Designing a minibinder against an Oceanospirillales redoxin domain-containing protein

The target is a redoxin domain-containing protein from Oceanospirillales, or possibly one domain of it: MVITYAGSGQSPILDHAFRLSSNNEPLTLRDHFKGHVILMTLLEPEANQEQLEALKQMFLRYRLRHFTVVGIHPETVQVTSNVSFPLLKLPTDSDHEHFQMLTGLAGPSGMTVCLVNRRGHQAAVFPDDPVPGNSKFMQKLEMLLAEHR

The starting design is a 93-residue minibinder: SSEGFTEEQMELIDQVLFLQRQKASFGQMIEANKAKLARLEAEGSPRAKRQAAKVRTEIREDQRAYREDGQAIAKMLADGELAARFARYLARQ

Backbone model:
């Protein structure tokens, strides 16, 4: 399922309130990652370590092209993996459910990811597919990276 | 914070600040992993040795990223006009 947002310049995704897991600092994606292509995933307690490593390698590979990965988790979930990309927490289960509905990242299976373009609009959702090995994902990513800010 | 800067100049300043924060994050992760490595090496069990090998790889990856971010910042600030504007911005924070 692909969820897109209408409205020039507005983005509920970019303006959603998060806290950095590392230091609890409040932030929005607009303030921290303006102009970036963003790969988002919800991190579940059972997150696969191979999938997390793949996201880490994507982040390390593309980060200097105005690209980031963000791992989003409820405050009640402890992320023990040593990932290099930002971890963002949602303060309540209600916020978590709301954000899942907003982004289409809801679902019990696998690593669902979405791509957000440089203007903050969701461009694609990739449920259950291995992100690094998915040629459609990689084609979409390169298209979004080539867009001007 | 547009203290005499255009939108384009602020965008470049924001980009340098972003890279500096990212580089700092890699630095913090490197130091945390060095401390973890020291504990694993002191333990010395077969499990700790396998974990230490993974941690050494993570340190190397993050050290490379730290250097690459530093090189990107230096390349952007090689433009003397941008470097001067960035210095003025920092002095006012």
């Amino acid at each position: 399922m692909v969820i897109t947002y209408a409205g020039s310049g507005q983005s509920p995704i970019l303006d959603h309130a998060f806290r950095l897991s590392s230091n609890n600092e409040p932030l929005t994606l607009r303030d921290h990652f303006k102009g970036h292509v963003i790969l988002m995933t919800l991190l579940e307690p059972e997150a696969n370590q191979e999938q997390l490593e793949a996201l880490k390698q994507m982040f390390l590979r593309y980060r200097l092209r105005h690209f980031t990965v963000v791992g989003i988790h409820p405050e009640t979930v402890q992320v023990t993996s040593n990932v290099s990309f930002p971890l963002l927490k949602l303060p309540t289960d209600s916020d978590h459910e709301h954000f899942q509905m907003l982004t289409g990242l809801a679902g019990p299976s696998g690593m669902t990811v979405c791509l957000v373009n440089r203007r903050g609009h969701q461009a694609a959702v990739f449920p259950d597919d291995p992100v690094p090995g998915n040629s459609k994902f990689m084609q979409k990513l390169e298209m979004l990276l080539a867009e001007h800010r | 914070s547009s203290e005499g800067f255009t939108e384009e100049q602020m965008e470049l300043i924001d980009q340098v600040l972003f890279l500096q924060r990212q580089k700092a994050s890699f630095g913090q992760m490197i130091e945390a992993n060095k401390a973890k490595l020291a504990r694993l090496e002191a333990e010395g069990s077969p499990r700790a040795k396998r974990q230490a090998a993974k941690v050494r790889t993570e340190i190397r990856e993050d050290q490379r990223a730290y250097r690459e971010d530093g090189q990107a910042i230096a390349k952007m600030l090689a433009d003397g006009e941008l470097a001067a504007r960035f210095a003025r911005y920092l002095a006012r924070q």

The target's site combines helical residues, including Lys56, Phe59, Leu60 and Arg63, with loop residues such as His36, Leu64, His66, Asn82, Ser84 and Arg149. Two binder helices face it. From the first, Phe18 rests against target Phe33 and His36, and Phe26 against Phe59, Leu60 and Arg63. The second offers mostly acidic side chains.

All the structures and binding effects described here are computed, not measured. Each step makes one mutation in the best design so far, which is initially the starting design.

Is binding impaired by R21M? Prediction: Yes, severely. Arg21, on the binder's first helix, only grazes target His32, yet with methionine the binder can no longer be placed reliably on the target. So slight a contact does not explain the loss.

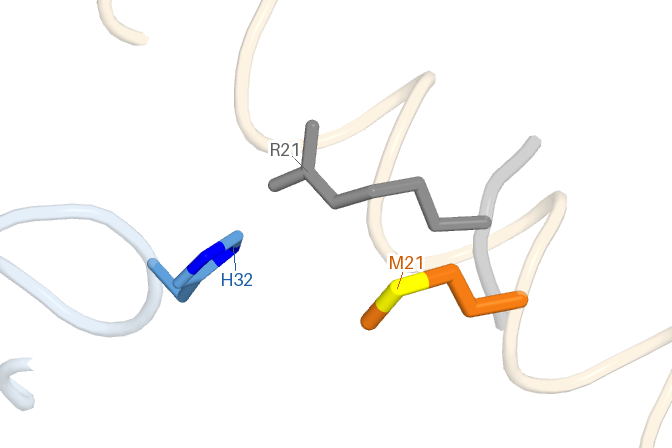
R21M beside target His32, with the old side chain in gray, the new one in orange and the target in blue. Each close-up shows one of several predicted models, with close polar atoms joined by dashes; the discussion ignores those that don't recur across predictions.

Does the A72F variant lose or gain affinity relative to the best design so far? Prediction: It loses affinity. Ala72, on the binder's second helix, lightly brushes target Leu64. A larger hydrophobic group could in principle cover that leucine, but the phenylalanine finds no lasting contact with the target.

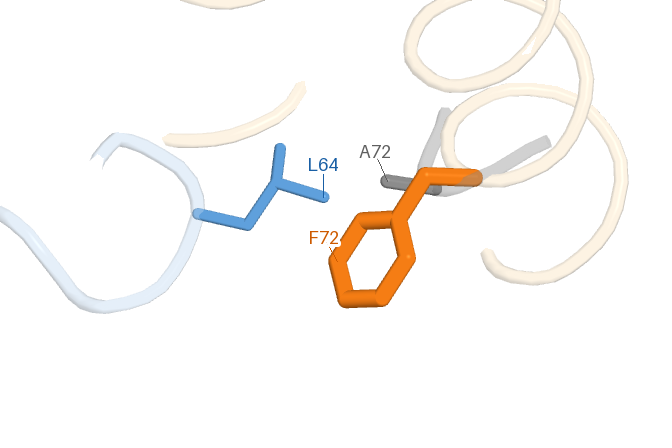
A72F on the binder, shown with target Leu64.

Does E68M favor or disfavor binding to the target? Prediction: It strongly disfavors binding. Glu68, on the binder's second helix, forms a salt bridge with target Arg63. Methionine has a similar reach but no charge, and the variant has no convincing bound position, which suggests that the charge pairing matters.

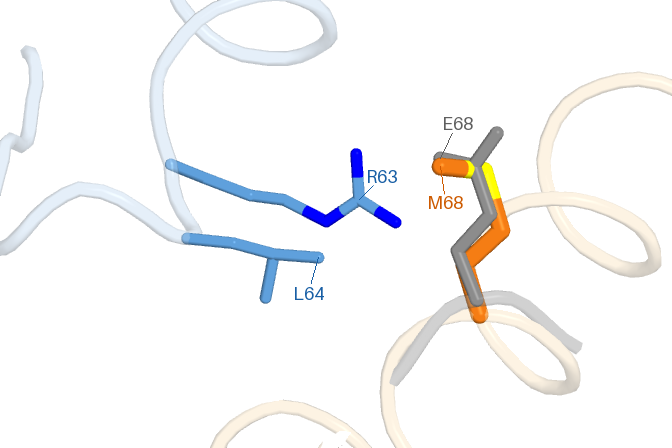
E68M with target Arg63 and Leu64.

Is E11Q positive, negative or null for affinity? Prediction: Negative, most likely. Glu11, early in the binder's first helix, lies against target Arg149 and forms a salt bridge with it. Glutamine has nearly the same shape but hardly meets the arginine, so the negative charge probably holds the pair together.

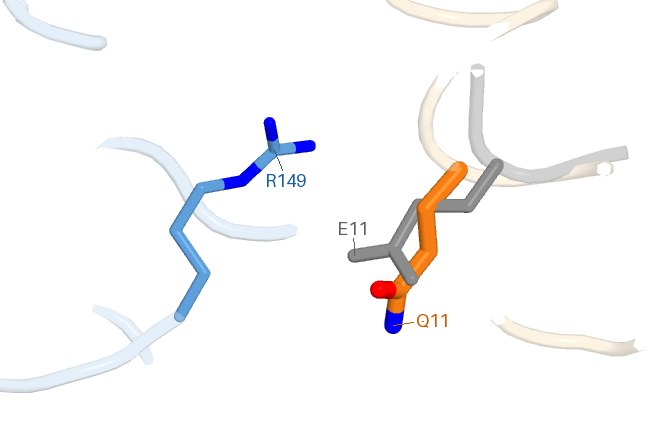
A close view of E11Q and target Arg149.

How does F26Y rate as a change to binding? Prediction: Very harmful, most likely. Binder Phe26 nestles against target Phe59, Leu60 and Arg63. Tyrosine adds only a hydroxyl, yet the binder's placement becomes uncertain. This largely hydrophobic patch may have neither room nor a hydrogen-bonding partner for the extra group.

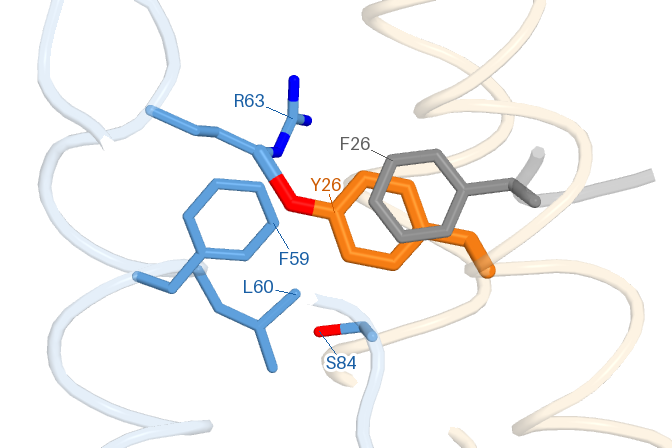
F26Y among target Phe59, Leu60, Arg63 and Ser84.

How does affinity change with E61R? Prediction: It falls steeply. Glu61, on the binder's second helix, makes a salt bridge with target Lys56 and a hydrogen bond to Gln57, while sitting near the like-charged Glu53. Arginine reverses the arrangement, pairing with Glu53, bringing a positive charge near Lys56 and dropping the Gln57 bond. Binder Phe26 and Met29 gain packing along the target's Asn82 to Ser84 loop, but the original partners appear to be worth more.

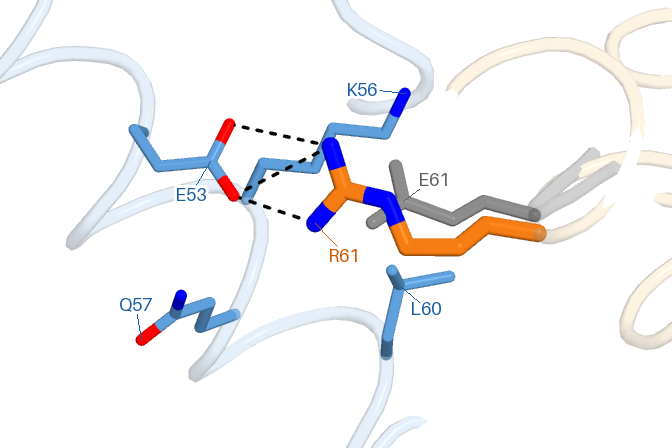
E61R with target Glu53, Lys56, Gln57 and Leu60.

Is binding impaired by F26W? Prediction: Yes, badly. With tryptophan replacing the binder ring that meets target Phe59, Leu60 and Arg63, no dependable complex emerges. Both larger aromatics fail here, which points to a close fit around phenylalanine.

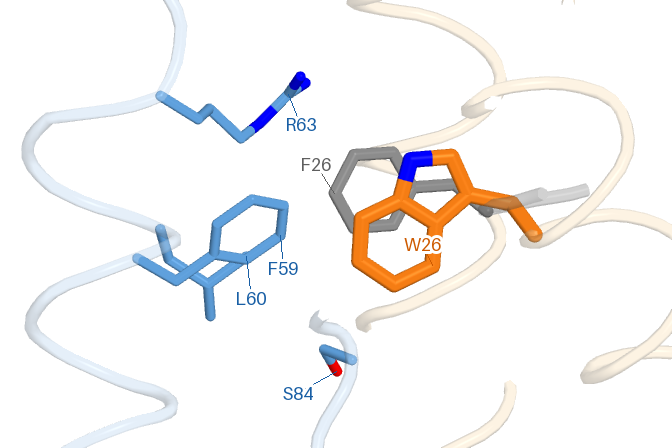
F26W with target Phe59, Leu60, Arg63 and Ser84.

Does the E58V variant lose or gain affinity? Prediction: It gains affinity. Glu58, on the binder's second helix, leans on target Asn82, and valine keeps that contact. The contacts alone do not explain the gain, though an uncharged side chain may be cheaper to shield from water than a glutamate with no salt bridge to the target. E58V is carried forward into the following steps.

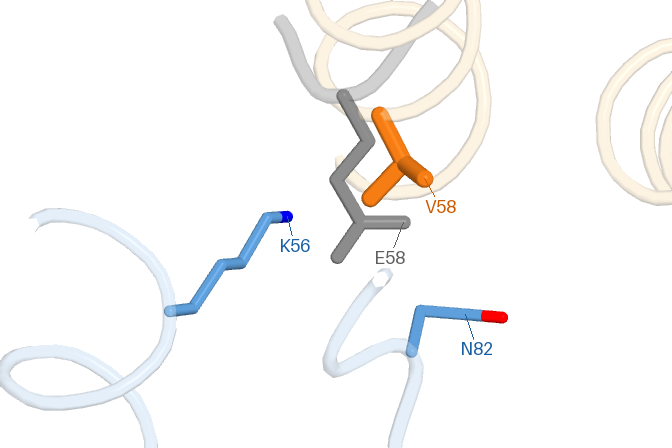
E58V beside target Lys56 and Asn82.

Does A65P favor or disfavor binding? Prediction: It heavily disfavors binding. The backbone of binder Ala65 accepts a hydrogen bond from target Arg63. Proline keeps that bond and adds packing against Leu60 and Arg63, while binder Gln22 gains a hydrogen bond to the same arginine. The cost presumably lies outside these contacts: proline has no backbone amide hydrogen and may strain the second helix.

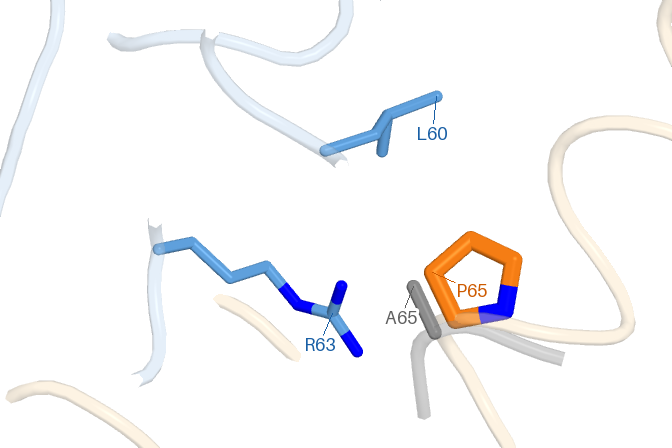
A65P with target Leu60 and Arg63.

Is Q63E positive, negative or null for affinity? Prediction: Null, most likely. The binder's Gln63, not to be confused with the target's Arg63, sits on the second helix without a persistent partner across the interface. Glutamate finds none either, and the mutation is not kept.

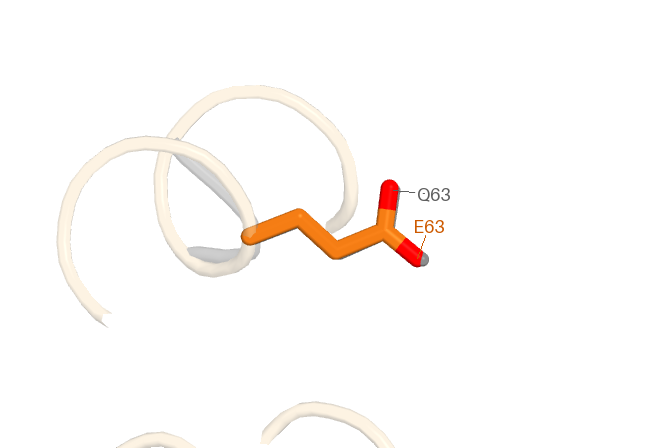
Q63E on the binder, with no target residue near enough to draw.

How does V58W rate as a change to binding? Prediction: Neutral, most likely. Tryptophan rests on target Asn82 as valine does. Other contacts shuffle: binder Asp62 gains a salt bridge with target Lys56, for example, while binder Gln15 and Arg21 lose hydrogen bonds to the target. The position seems to accept bulk without rewarding it, and valine stays.

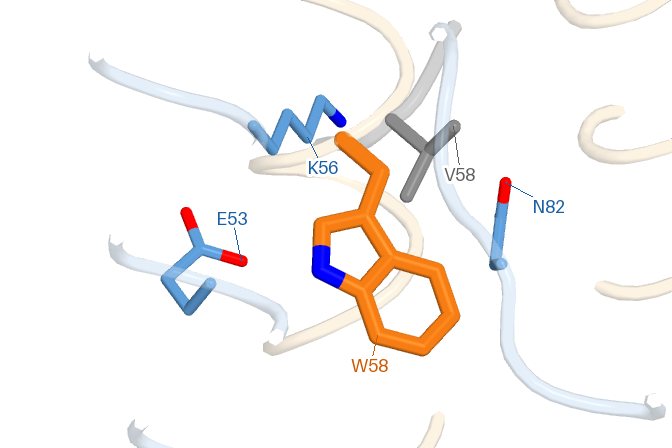
V58W with target Glu53, Lys56 and Asn82.

What happens to affinity with R21V? Prediction: It falls sharply. In the best design so far, binder Arg21 lies against target His32 and hydrogen-bonds to its backbone. Valine only skims His32, and a new bond from binder Gln22 to target Arg63 does not compensate. Together with R21M, this suggests that the position suits a long, charged side chain better than a hydrophobic one.

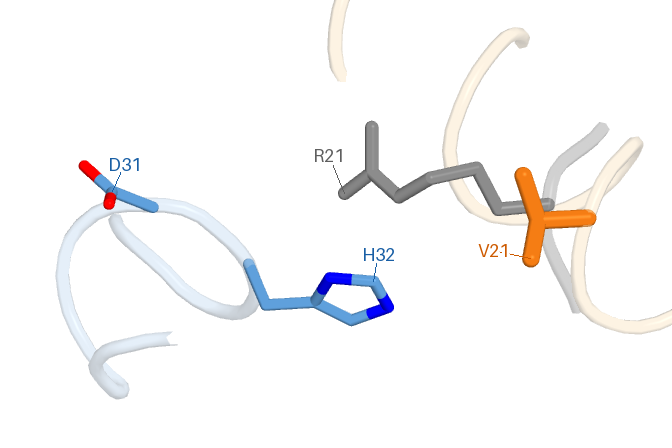
R21V beside target Asp31 and His32.

Is binding impaired by A65I? Prediction: Yes, greatly. Isoleucine presses against target Leu60 and Arg63 but loses alanine's backbone hydrogen bond to Arg63. Binder Gln15 and Gln22 gain hydrogen bonds, yet Gln22 loses its packing against target Phe59 and Arg63, and binder Phe26 parts from Leu60. The branched side chain may be wedging the center of the interface open.

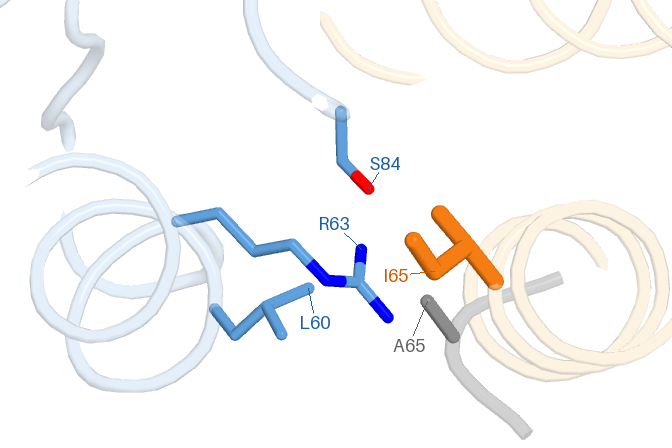
A65I with target Leu60, Arg63 and Ser84.

Does the A65D variant lose or gain affinity? Prediction: It loses a great deal. An acid near target Arg63 might seem a natural match, but in place of alanine and its backbone bond, aspartate leaves the binder without a well-defined binding mode. With proline and isoleucine also failing, binder position 65 appears to need a small, helix-friendly residue.

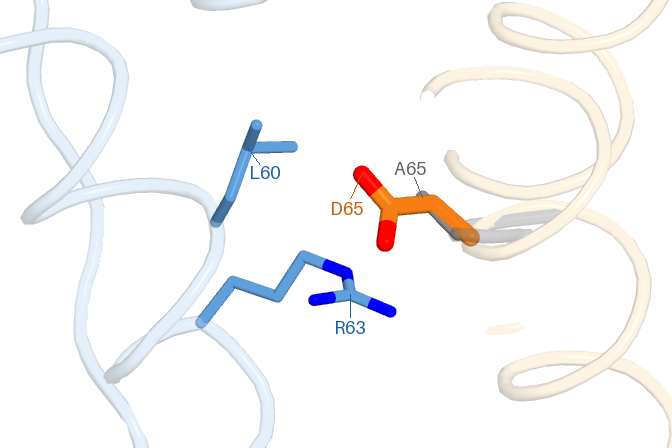
A65D overlaid on the earlier design's pose, with target Leu60 and Arg63.

Does V58R favor or disfavor binding? Prediction: It strongly disfavors binding. Binder Val58 sits against target Asn82, whereas the arginine variant cannot be positioned with confidence. Size alone is an unlikely cause, since tryptophan is tolerated. Positive charge near target Lys56 is a more plausible one.

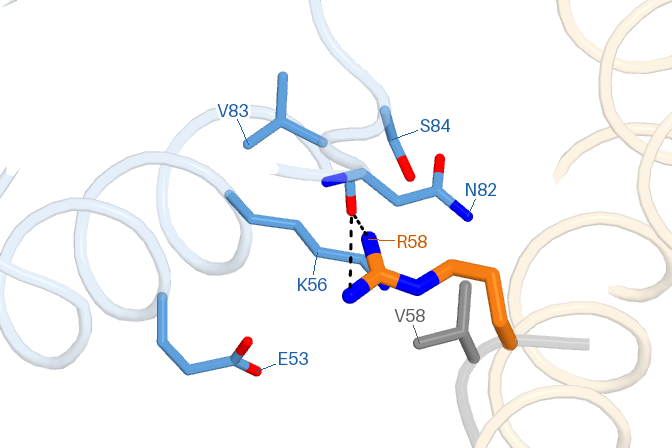
V58R with target Glu53, Lys56, Asn82, Val83 and Ser84.

Is D14V positive, negative or null for affinity? Prediction: Strongly negative, most likely. Asp14, on the binder's first helix, forms a salt bridge with target Arg149. Valine cannot, and the variant settles into no trustworthy arrangement on the target. As with E11Q, the likely lesson is that Arg149 favors acidic neighbors.

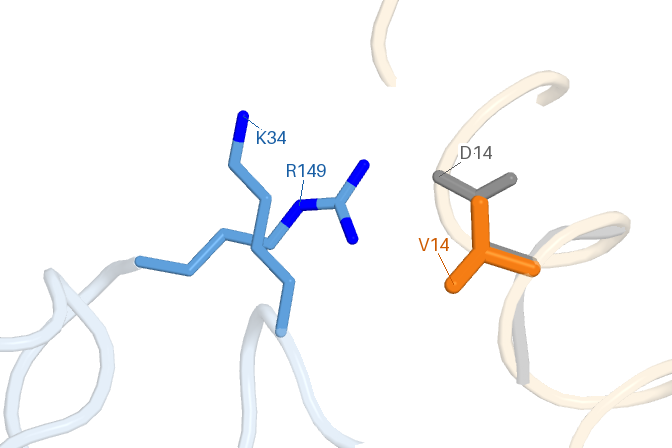
D14V overlaid on the earlier design's pose, with target Lys34 and Arg149.

How does Q15W rate as a change to binding? Prediction: Beneficial, most likely. Gln15, on the binder's first helix, hydrogen-bonds to target His36 and touches His66. Tryptophan gives up that bond and lies across both Leu64 and His66. Its broad ring probably covers this loop well enough to outweigh other losses, namely binder Arg21's bond to the target's His32 backbone and binder Gln22's contact with target Phe59. Q15W is carried forward.

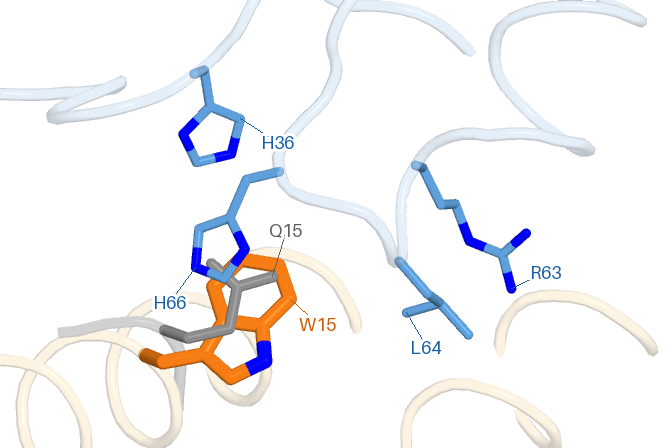
Q15W with target His36, Arg63, Leu64 and His66.

How does affinity change with D62L? Prediction: It holds about steady. Asp62, on the binder's second helix, hydrogen-bonds to target Ser84. Leucine makes only glancing contact with that serine, and binder Phe26 loses touch with target Leu60. The hydrogen bond seems dispensable, but leucine brings no clear advantage and is not kept.

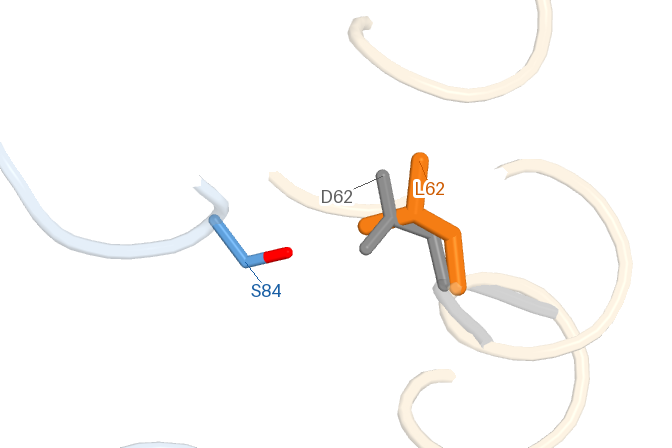
D62L beside target Ser84.

The best design overall is Q15W+E58V, predicted to bind far better than the starting design and with a confidently modelled interface: SSEGFTEEQMELIDWVLFLQRQKASFGQMIEANKAKLARLEAEGSPRAKRQAAKVRTVIREDQRAYREDGQAIAKMLADGELAARFARYLARQ

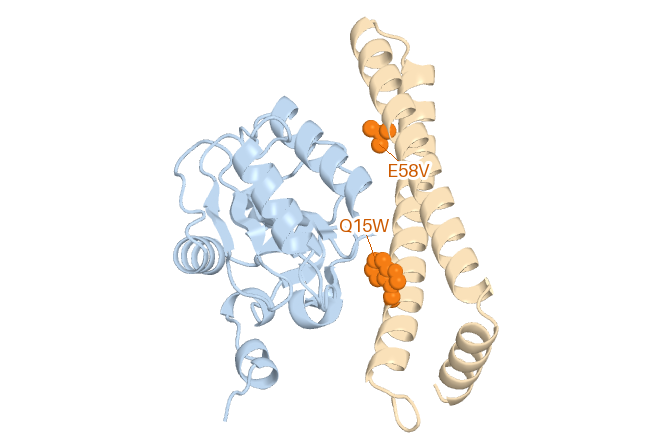
The whole final complex, with the target in pale blue, the binder in pale orange and the Q15W+E58V side chains as orange spheres.

So what does this target want from a binder? At the center, the predictions favor a close fit around target Phe59, Leu60 and Arg63. That means phenylalanine at binder position 26 and alanine at 65, with binder Glu68 and Asp69 pairing with the arginine. Binder Phe18, Gln22, Met29 and Asn33 also contact the target in the final model, though, like Asp69, they are never mutated here.

Around that center, the predictions favor acids facing the target's positive charges: binder Glu61 for Lys56, and Glu11 and Asp14 for Arg149, although those last two pairings are not among the final model's main contacts. They also favor keeping binder Arg21 near target His32. The predicted gains come against the target's loops, from tryptophan at binder position 15 over Leu64 and His66, and from an uncharged, hydrophobic side chain at binder position 58 against Asn82. Binder positions 62 and 63 each tolerate the one replacement tried.

The binder changes to avoid, by these predictions, are larger aromatics at 26, proline, bulk or an acid at 65, arginine at 58 or 61, hydrophobic replacements at 21, phenylalanine at 72, and removal of the negative charge at 11, 14 or 68.